# Side-chain replacements in a minibinder against a DUF424 family protein

Binding this site required a small protein to satisfy the backbone hydrogen-bonding groups of a β-strand while covering nonpolar side chains interspersed with polar and charged ones. The target was a DUF424 family protein from a Candidatus Aenigmatarchaeota archaeon, and the binder had 63 residues. All structures and outcomes were predicted computationally and may not reflect real binding.

Target sequence: MRAQQPNPSDPKKFWCKVYQTKHEVVAAICDEDVLGRTLEDEKFKLTVNRSFYGGLLIGERVALKIMQKVTIGNLMGEHIVEVALRGGFITRENLIFIDGVPHAQFAKLNQR

Starting binder sequence: MRIRLRADRVDSDDPDRPVRDVYEAEVDSNGVALDDPAALMMAIVEAIRPLPPGRYHLTLIVE

The predicted pose of the binder on its target:
Amino acid sequence: MRAQQPNPSDPKKFWCKVYQTKHEVVAAICDEDVLGRTLEDEKFKLTVNRSFYGGLLIGERVALKIMQKVTIGNLMGEHIVEVALRGGFITRENLIFIDGVPHAQFAKLNQR
Amino acid sequence: MRIRLRADRVDSDDPDRPVRDVYEAEVDSNGVALDDPAALMMAIVEAIRPLPPGRYHLTLIVE
Repeated sequence: MRAQQPNPSDPKKFWCKVYQTKHEVVAAICDEDVLGRTLEDEKFKLTVNRSFYGGLLIGERVALKIMQKVTIGNLMGEHIVEVALRGGFITRENLIFIDGVPHAQFAKLNQR
Repeated sequence: MRIRLRADRVDSDDPDRPVRDVYEAEVDSNGVALDDPAALMMAIVEAIRPLPPGRYHLTLIVE
């Protein structure tokens, strides 16, 4: 029995892991289907490590709440980047592309 | 390959000046930080440490 193909309108999911450092709270968020991939092009070779991004699987609403709360966002993937663009956390000039996959960061720095 | 960080401070009250300040710092002079996302994260954390409080749009500049 074959698994049913995903409906294109199904909600996108994201892997999210949160890190507390002395002064920063970092959210590492990537698209569900990007986790574990090795991305390689002429400039870069990067594995989207489960150890760094592989936390909880969350929806867009929860991802937005997390991005509002953290001091640094680290984003990997077309869909999470689009969520962050719509939320005003980043602009398109902030993107780099690794093997065609967008990567971006933002910061909201508090008193330190 | 070099990786620099440009940090645009965007918490401006002036609608004619949406980017309040611009900062740059070195995050990786030999290109190894992009091999390891955790290493890149730590390099960014260190690069932004001296910045004043505020909201920032961050751009990685790969040279």

In the starting model, binder strand 3 paired with the target strand running from Q105 to L109, while binder helix 1 lay across target Y19, V26, F52 and I72. Each candidate carried one or more replacements in the binder and was compared with the current lead, initially the starting design.

## The binder strands and the approach to strand 3

The first candidate carried D8P in strand 1, where binder D8 had no persistent contact with the target. Applied to this binder, the replacement was predicted to be strongly detrimental to binding. Proline made no persistent contact either, and binder Y56 lost its packing against target A107. Proline lacks an amide hydrogen and restricts backbone geometry, so it may have distorted the binder's own sheet. The starting design remained the lead.

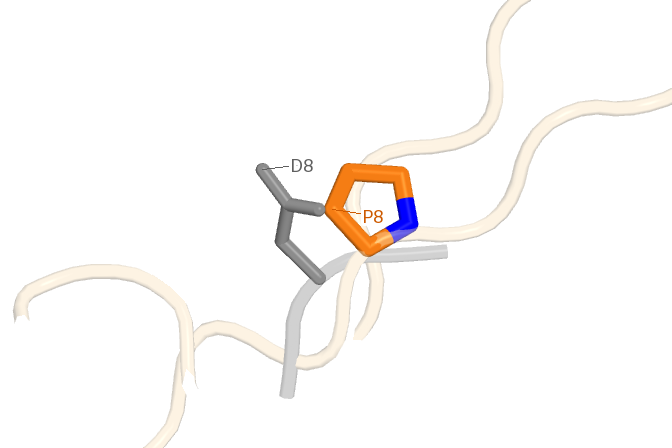
Binder replacement D8P is shown with the old side chain in gray and the new one in orange; target residues, blue in the close-ups, are too distant to appear here. Here and below, any dashes link polar atoms that lie close in one sampled model; the description keeps to bonds found in a majority of the models.

The next candidate combined M1R, R55Y and H57L. Binder M1 had grazed target K43 and F44, while in strand 3, R55 had packed against target K108 and H57 against target I90 and T91. In comparison to the current lead, this binder showed a large gain in predicted affinity. Y55 hydrogen-bonded to the backbone of target F89 and packed against F89, F106 and K108. L57 rested on target T91 and N94, and R1 only brushed target K43. Tyrosine plausibly suited the aromatic patch and removed a positive charge beside a lysine, although this candidate could not apportion the credit. It became the lead, and all three replacements were carried forward.

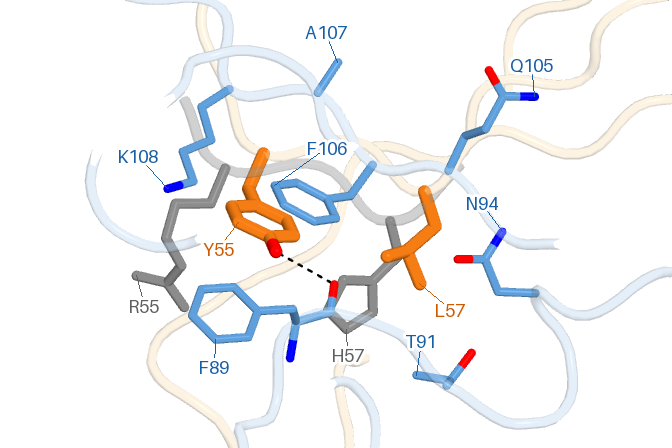
Binder replacements H57L and R55Y are shown with target F89, T91, N94, F106 and K108.

L57H restored histidine where the binder's leucine had packed against target T91 and N94. The computed outcome against the current lead was strongly negative for binding. Histidine still reached the target, at I90 and N94, but no longer packed on T91. This reversion isolated position 57 and suggested that leucine contributed to the preceding gain, perhaps because it could be buried without leaving polar ring atoms unsatisfied. L57 was retained.

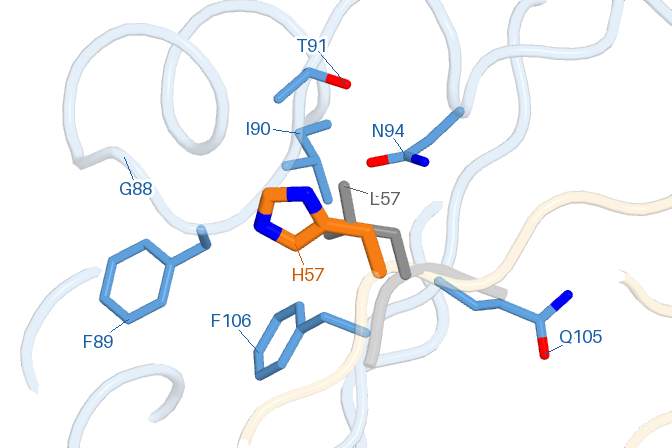
Binder replacement L57H is shown beside target I90, T91 and N94.

R49K, P52I and G54F were introduced together. Binder R49 and P52 had lightly touched target H23 and L109, respectively, and G54 had formed a backbone hydrogen bond with L109. The combination was predicted to be highly detrimental to binding and was not kept. No reliable pose emerged, so new contacts could not be assigned. Removing both a proline and a glycine may have disturbed the entry into strand 3, but no single replacement could be blamed.

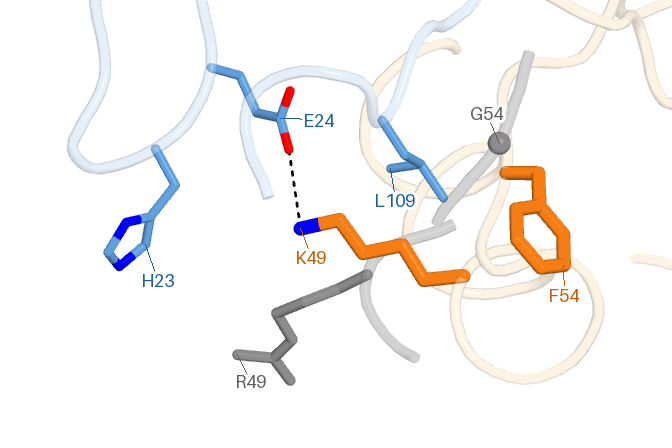
Binder replacements R49K and G54F are shown with target H23, E24 and L109.

## Helix 1 and the neighboring face of strand 3

I44H altered a helix 1 residue that had only skimmed target Q105. Relative to the current lead, the binder carrying it showed a loss of predicted affinity. Histidine touched Q105 just as lightly, while binder M41 lost its packing on target I72 and N74, and binder T59 lost its hydrogen bond to target N94. These indirect changes suggested that isoleucine helped to seat the helix, and it was retained.

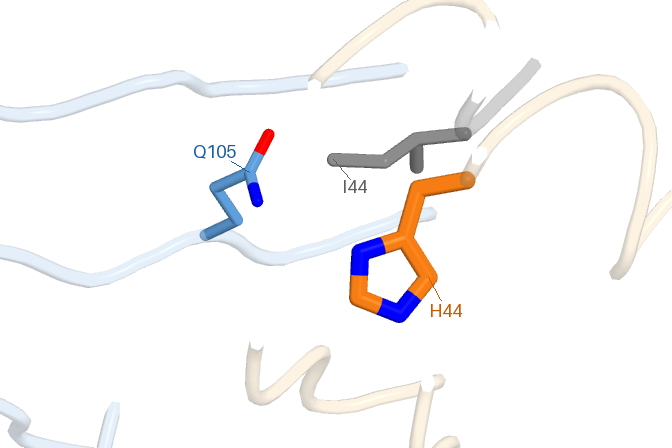
Binder replacement I44H is shown next to target Q105.

Another candidate carried E24D, A38G and E63D. Neither binder glutamate had maintained contact with the target, whereas A38 in helix 1 had packed against target F52. The computed outcome was essentially flat for binding. The aspartates also stayed clear of the target, and glycine retained only marginal contact with F52. Unless opposing effects cancelled, the alanine methyl group had contributed little. The lead was unchanged.

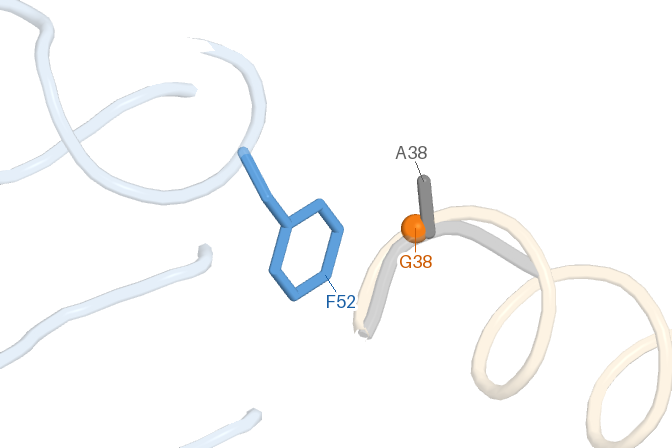
Binder replacement A38G is shown with target F52.

I44K placed lysine at the binder position where isoleucine had grazed target Q105. This replacement was predicted to be detrimental to binding. Lysine hydrogen-bonded to target H103 and Q105 and packed against the latter, but binder M41 lost contact with target N74, and binder L60 with target F44. The new bonds may not have repaid the cost of removing water from a charged group. With both histidine and lysine faring worse, the position appeared to prefer a nonpolar side chain, and I44 stayed.

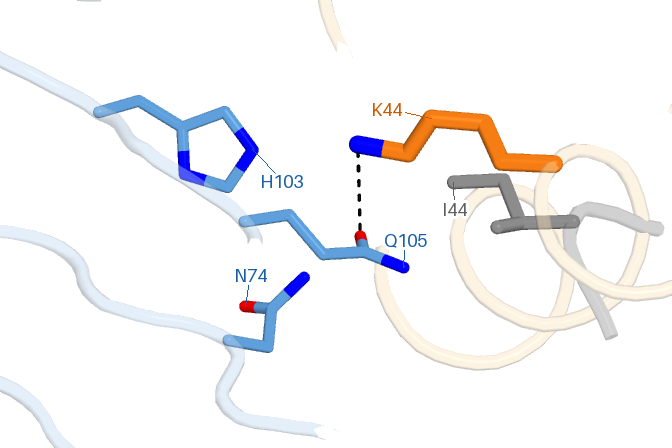
Binder replacement I44K is shown with target N74, H103 and Q105.

I48A, Y56V and L60M were tested jointly. Binder I48 had packed against target I72 and L109, and L60 against target F44 and I96. Y56 had packed on target A107 and L109, with a backbone hydrogen bond to A107. Compared with the current lead, this candidate showed lower predicted affinity and was set aside. V56 and M60 preserved their predecessors' contacts, but A48 lost I72 and scarcely reached L109. Reduced hydrophobic burial at position 48 was a plausible cause, although it was not isolated.

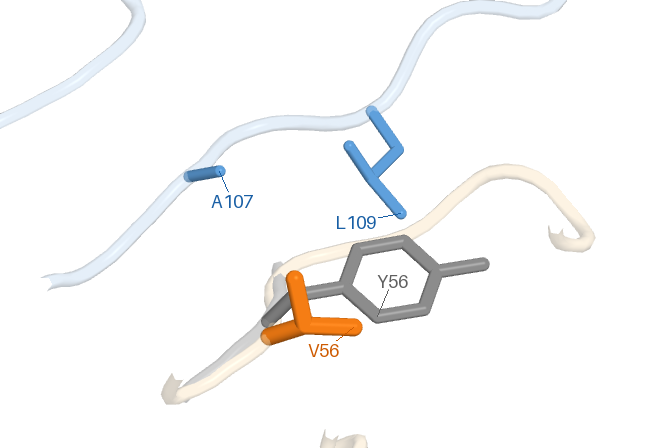
Binder replacement Y56V is shown against target A107 and L109.

A further candidate combined P53E, Y55L and L60F. Binder P53 had rested on target N110 and Q111, Y55 had engaged target F89, F106 and K108, and L60 had packed on target F44 and I96. The computed effect on binding was roughly neutral. E53 kept N110 and hydrogen-bonded to the Q111 backbone, L55 made only glancing contacts, and F60 packed instead on target H103 and Q105. Gains may have offset losses, or Y55 may have mattered less than its contacts implied. None of these replacements was carried forward.

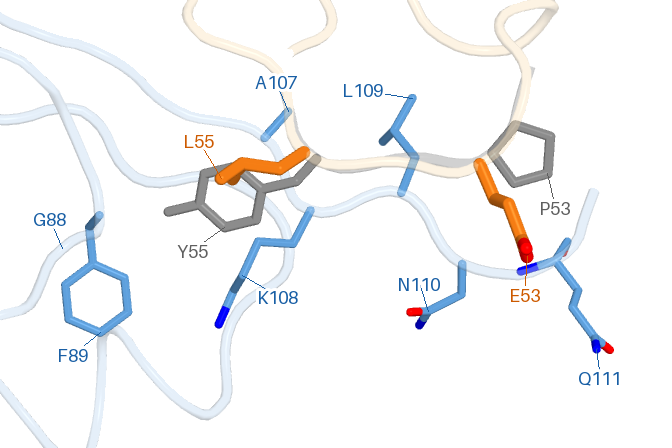
Binder replacements P53E and Y55L are shown with target F89, K108, N110 and Q111.

## The interface rim and the pairing strand

R1W changed the binder's amino-terminal residue, which had lightly touched target K43. Applied to the current lead, it was predicted to impair binding. Tryptophan found no lasting contact, and the hydrogen bond from binder T59 to target N94 disappeared. The local contacts did not readily explain the result. R1 was kept.

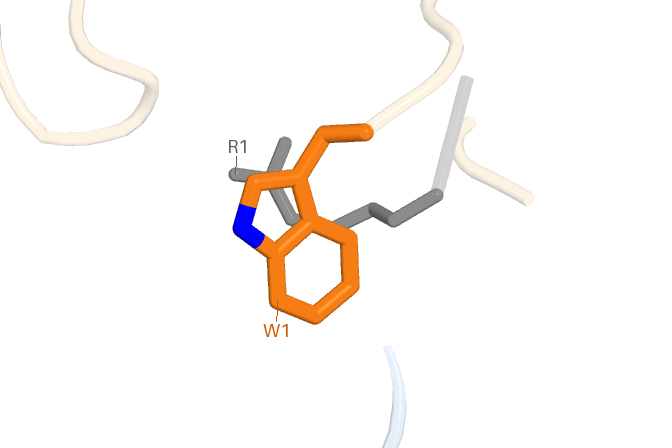
Binder replacement R1W is shown with the old binder laid onto the new pose and no target residue near enough to be drawn.

P37T affected helix 1, where the binder's proline had packed against target L46, T47, N49, F52 and Y53. In comparison to the current lead, the resulting binder showed a loss of predicted affinity. Threonine hydrogen-bonded to N49 but, of the former packing, kept only that on F52. A polar contact probably compensated poorly for the broad fit of the proline ring, and P37 was retained.

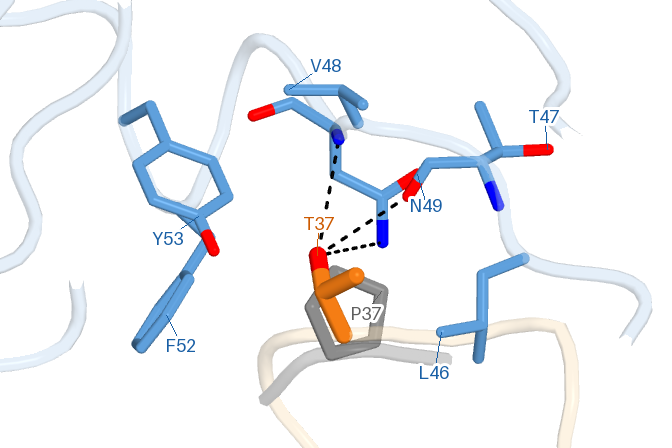
Binder replacement P37T is shown with target L46, T47, N49, F52 and Y53.

Y56M replaced the binder tyrosine that had paired with the backbone of target A107 and packed on A107 and L109. The computed outcome was flat for binding. Methionine preserved all of these interactions, suggesting that a flexible hydrophobic chain could serve here about as well as an aromatic ring. The lead kept Y56.

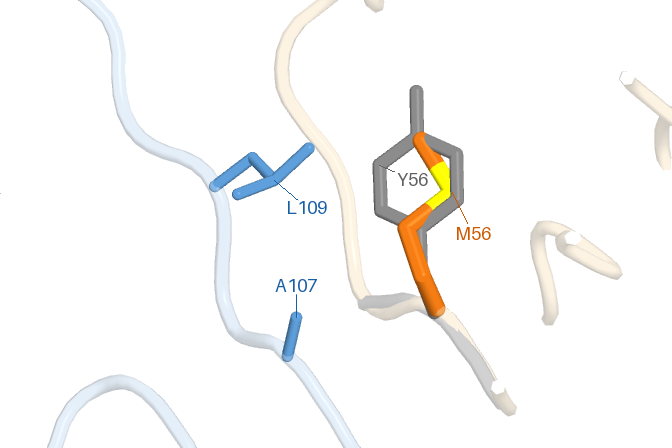
Binder replacement Y56M is shown against target A107 and L109.

D35E lengthened an acidic binder loop residue that had packed against target K45. The replacement was predicted to be neutral for binding. Glutamate made only faint contacts with target K45, L46 and T47. The charge was conserved, and exact fit seemed unimportant at this peripheral position. D35 remained in the lead.

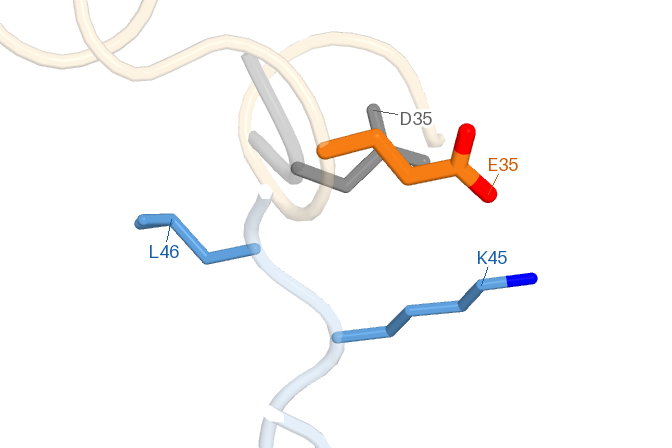
Binder replacement D35E is shown beside target K45 and L46.

## The strand pairing and the helix face

P53K, Y56W and L58S were combined in one candidate. Binder P53 had contacted target N110 and Q111, and Y56 target A107 and L109. The L58 backbone had hydrogen-bonded to target N94 and Q105, with the residue also packing along Q105, F106 and A107. Against the current lead, this binder showed a large loss of predicted affinity and was discarded. Its placement on the target was too uncertain to define contacts. Serine may have left a cavity, or tryptophan may have crowded the pairing, but their effects could not be separated from each other or from that of lysine.

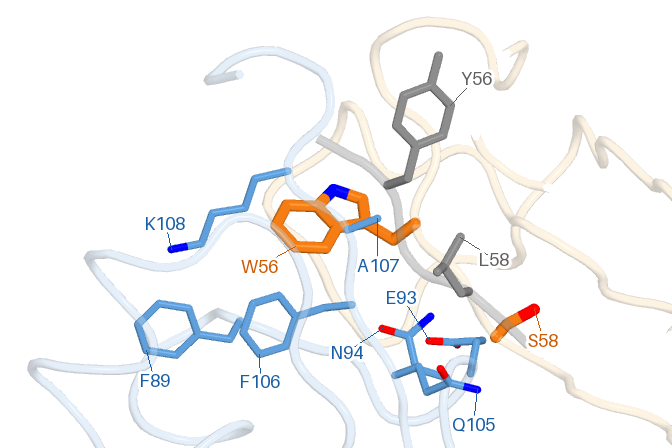
Binder replacements Y56W and L58S are shown with target N94, Q105, F106 and A107.

G54I added a branched side chain to the binder residue whose backbone had paired with target L109. The computed outcome was strongly negative for binding. The hydrogen bond survived, but contacts shifted along helix 1: binder P37 lost target L46 and Y53, and A38 lost target F52. Similar shifts had accompanied the neutral P53E, Y55L and L60F candidate, so they were an insufficient explanation. Glycine may have permitted a backbone conformation unfavorable to larger residues, consistent with the earlier candidate containing G54F. G54 was retained.

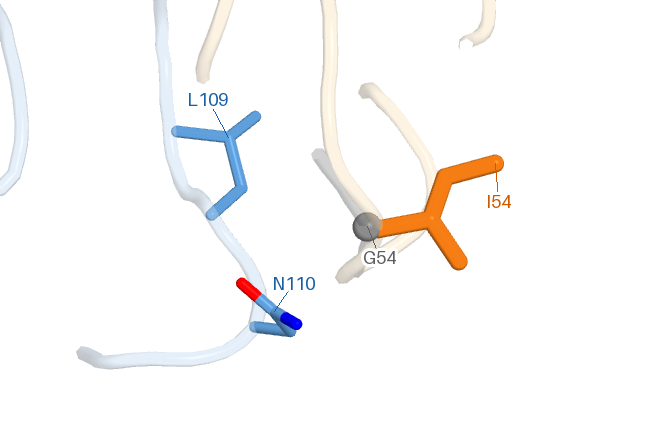
Binder replacement G54I is shown near target L109 and N110.

A38I enlarged the binder helix residue that had packed against target F52. Applied to the current lead, it was predicted to be beneficial for binding. Isoleucine reached both target Y19 and F52. Binder L34, M41 and V45 gained packing on target F44, Y19 and E24, respectively, although P37 and M41 gave up some other contacts. The larger side chain probably filled space between the aromatic rings that alanine and glycine left open. This candidate became the lead.

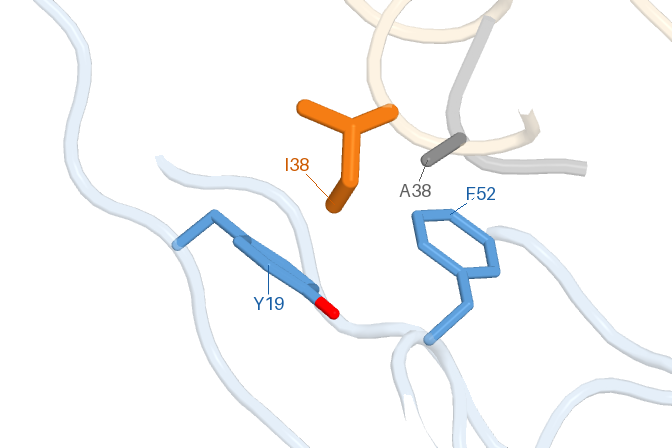
Binder replacement A38I is shown with target Y19 and F52.

## The resulting interface

The best design overall carried M1R, A38I, R55Y and H57L. Its predicted binding was far better than that of the starting design, and its interface was modelled with confidence.

Final binder sequence: RRIRLRADRVDSDDPDRPVRDVYEAEVDSNGVALDDPIALMMAIVEAIRPLPPGYYLLTLIVE

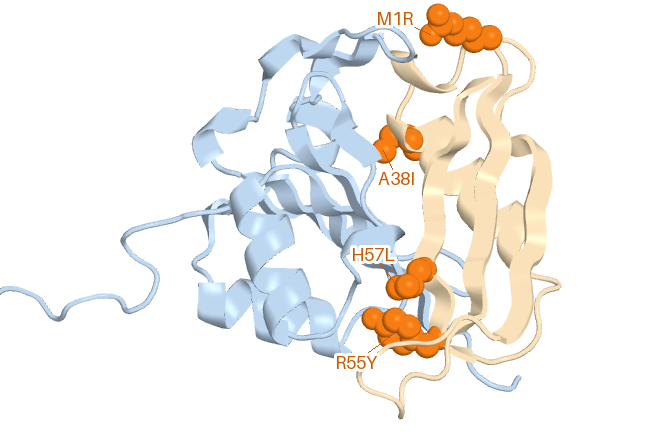
The final complex is shown with the target in pale blue, the binder in pale orange and the side chains that differ from the start as orange spheres.

The predictions favored a binder strand paired through positions 54, 56 and 58 with the backbone of target L109, A107 and Q105. The clearest preferences along it were glycine at 54 and leucine rather than histidine at 57, against target T91 and N94. Position 56 accepted tyrosine or methionine. Tyrosine at 55 fitted target F89 and F106, and leucine at 58 lay along the paired strand, although neither was tested alone.

On helix 1, the predictions favored proline at 37, isoleucine at 38 against target Y19 and F52, and isoleucine at 44. Less certainly, they supported a substantial hydrophobic residue at 48 against target I72 and L109. They disfavored proline at 8, tryptophan at 1, bulk at 54, and polar replacements at 37 or 44, even those that added hydrogen bonds to the target.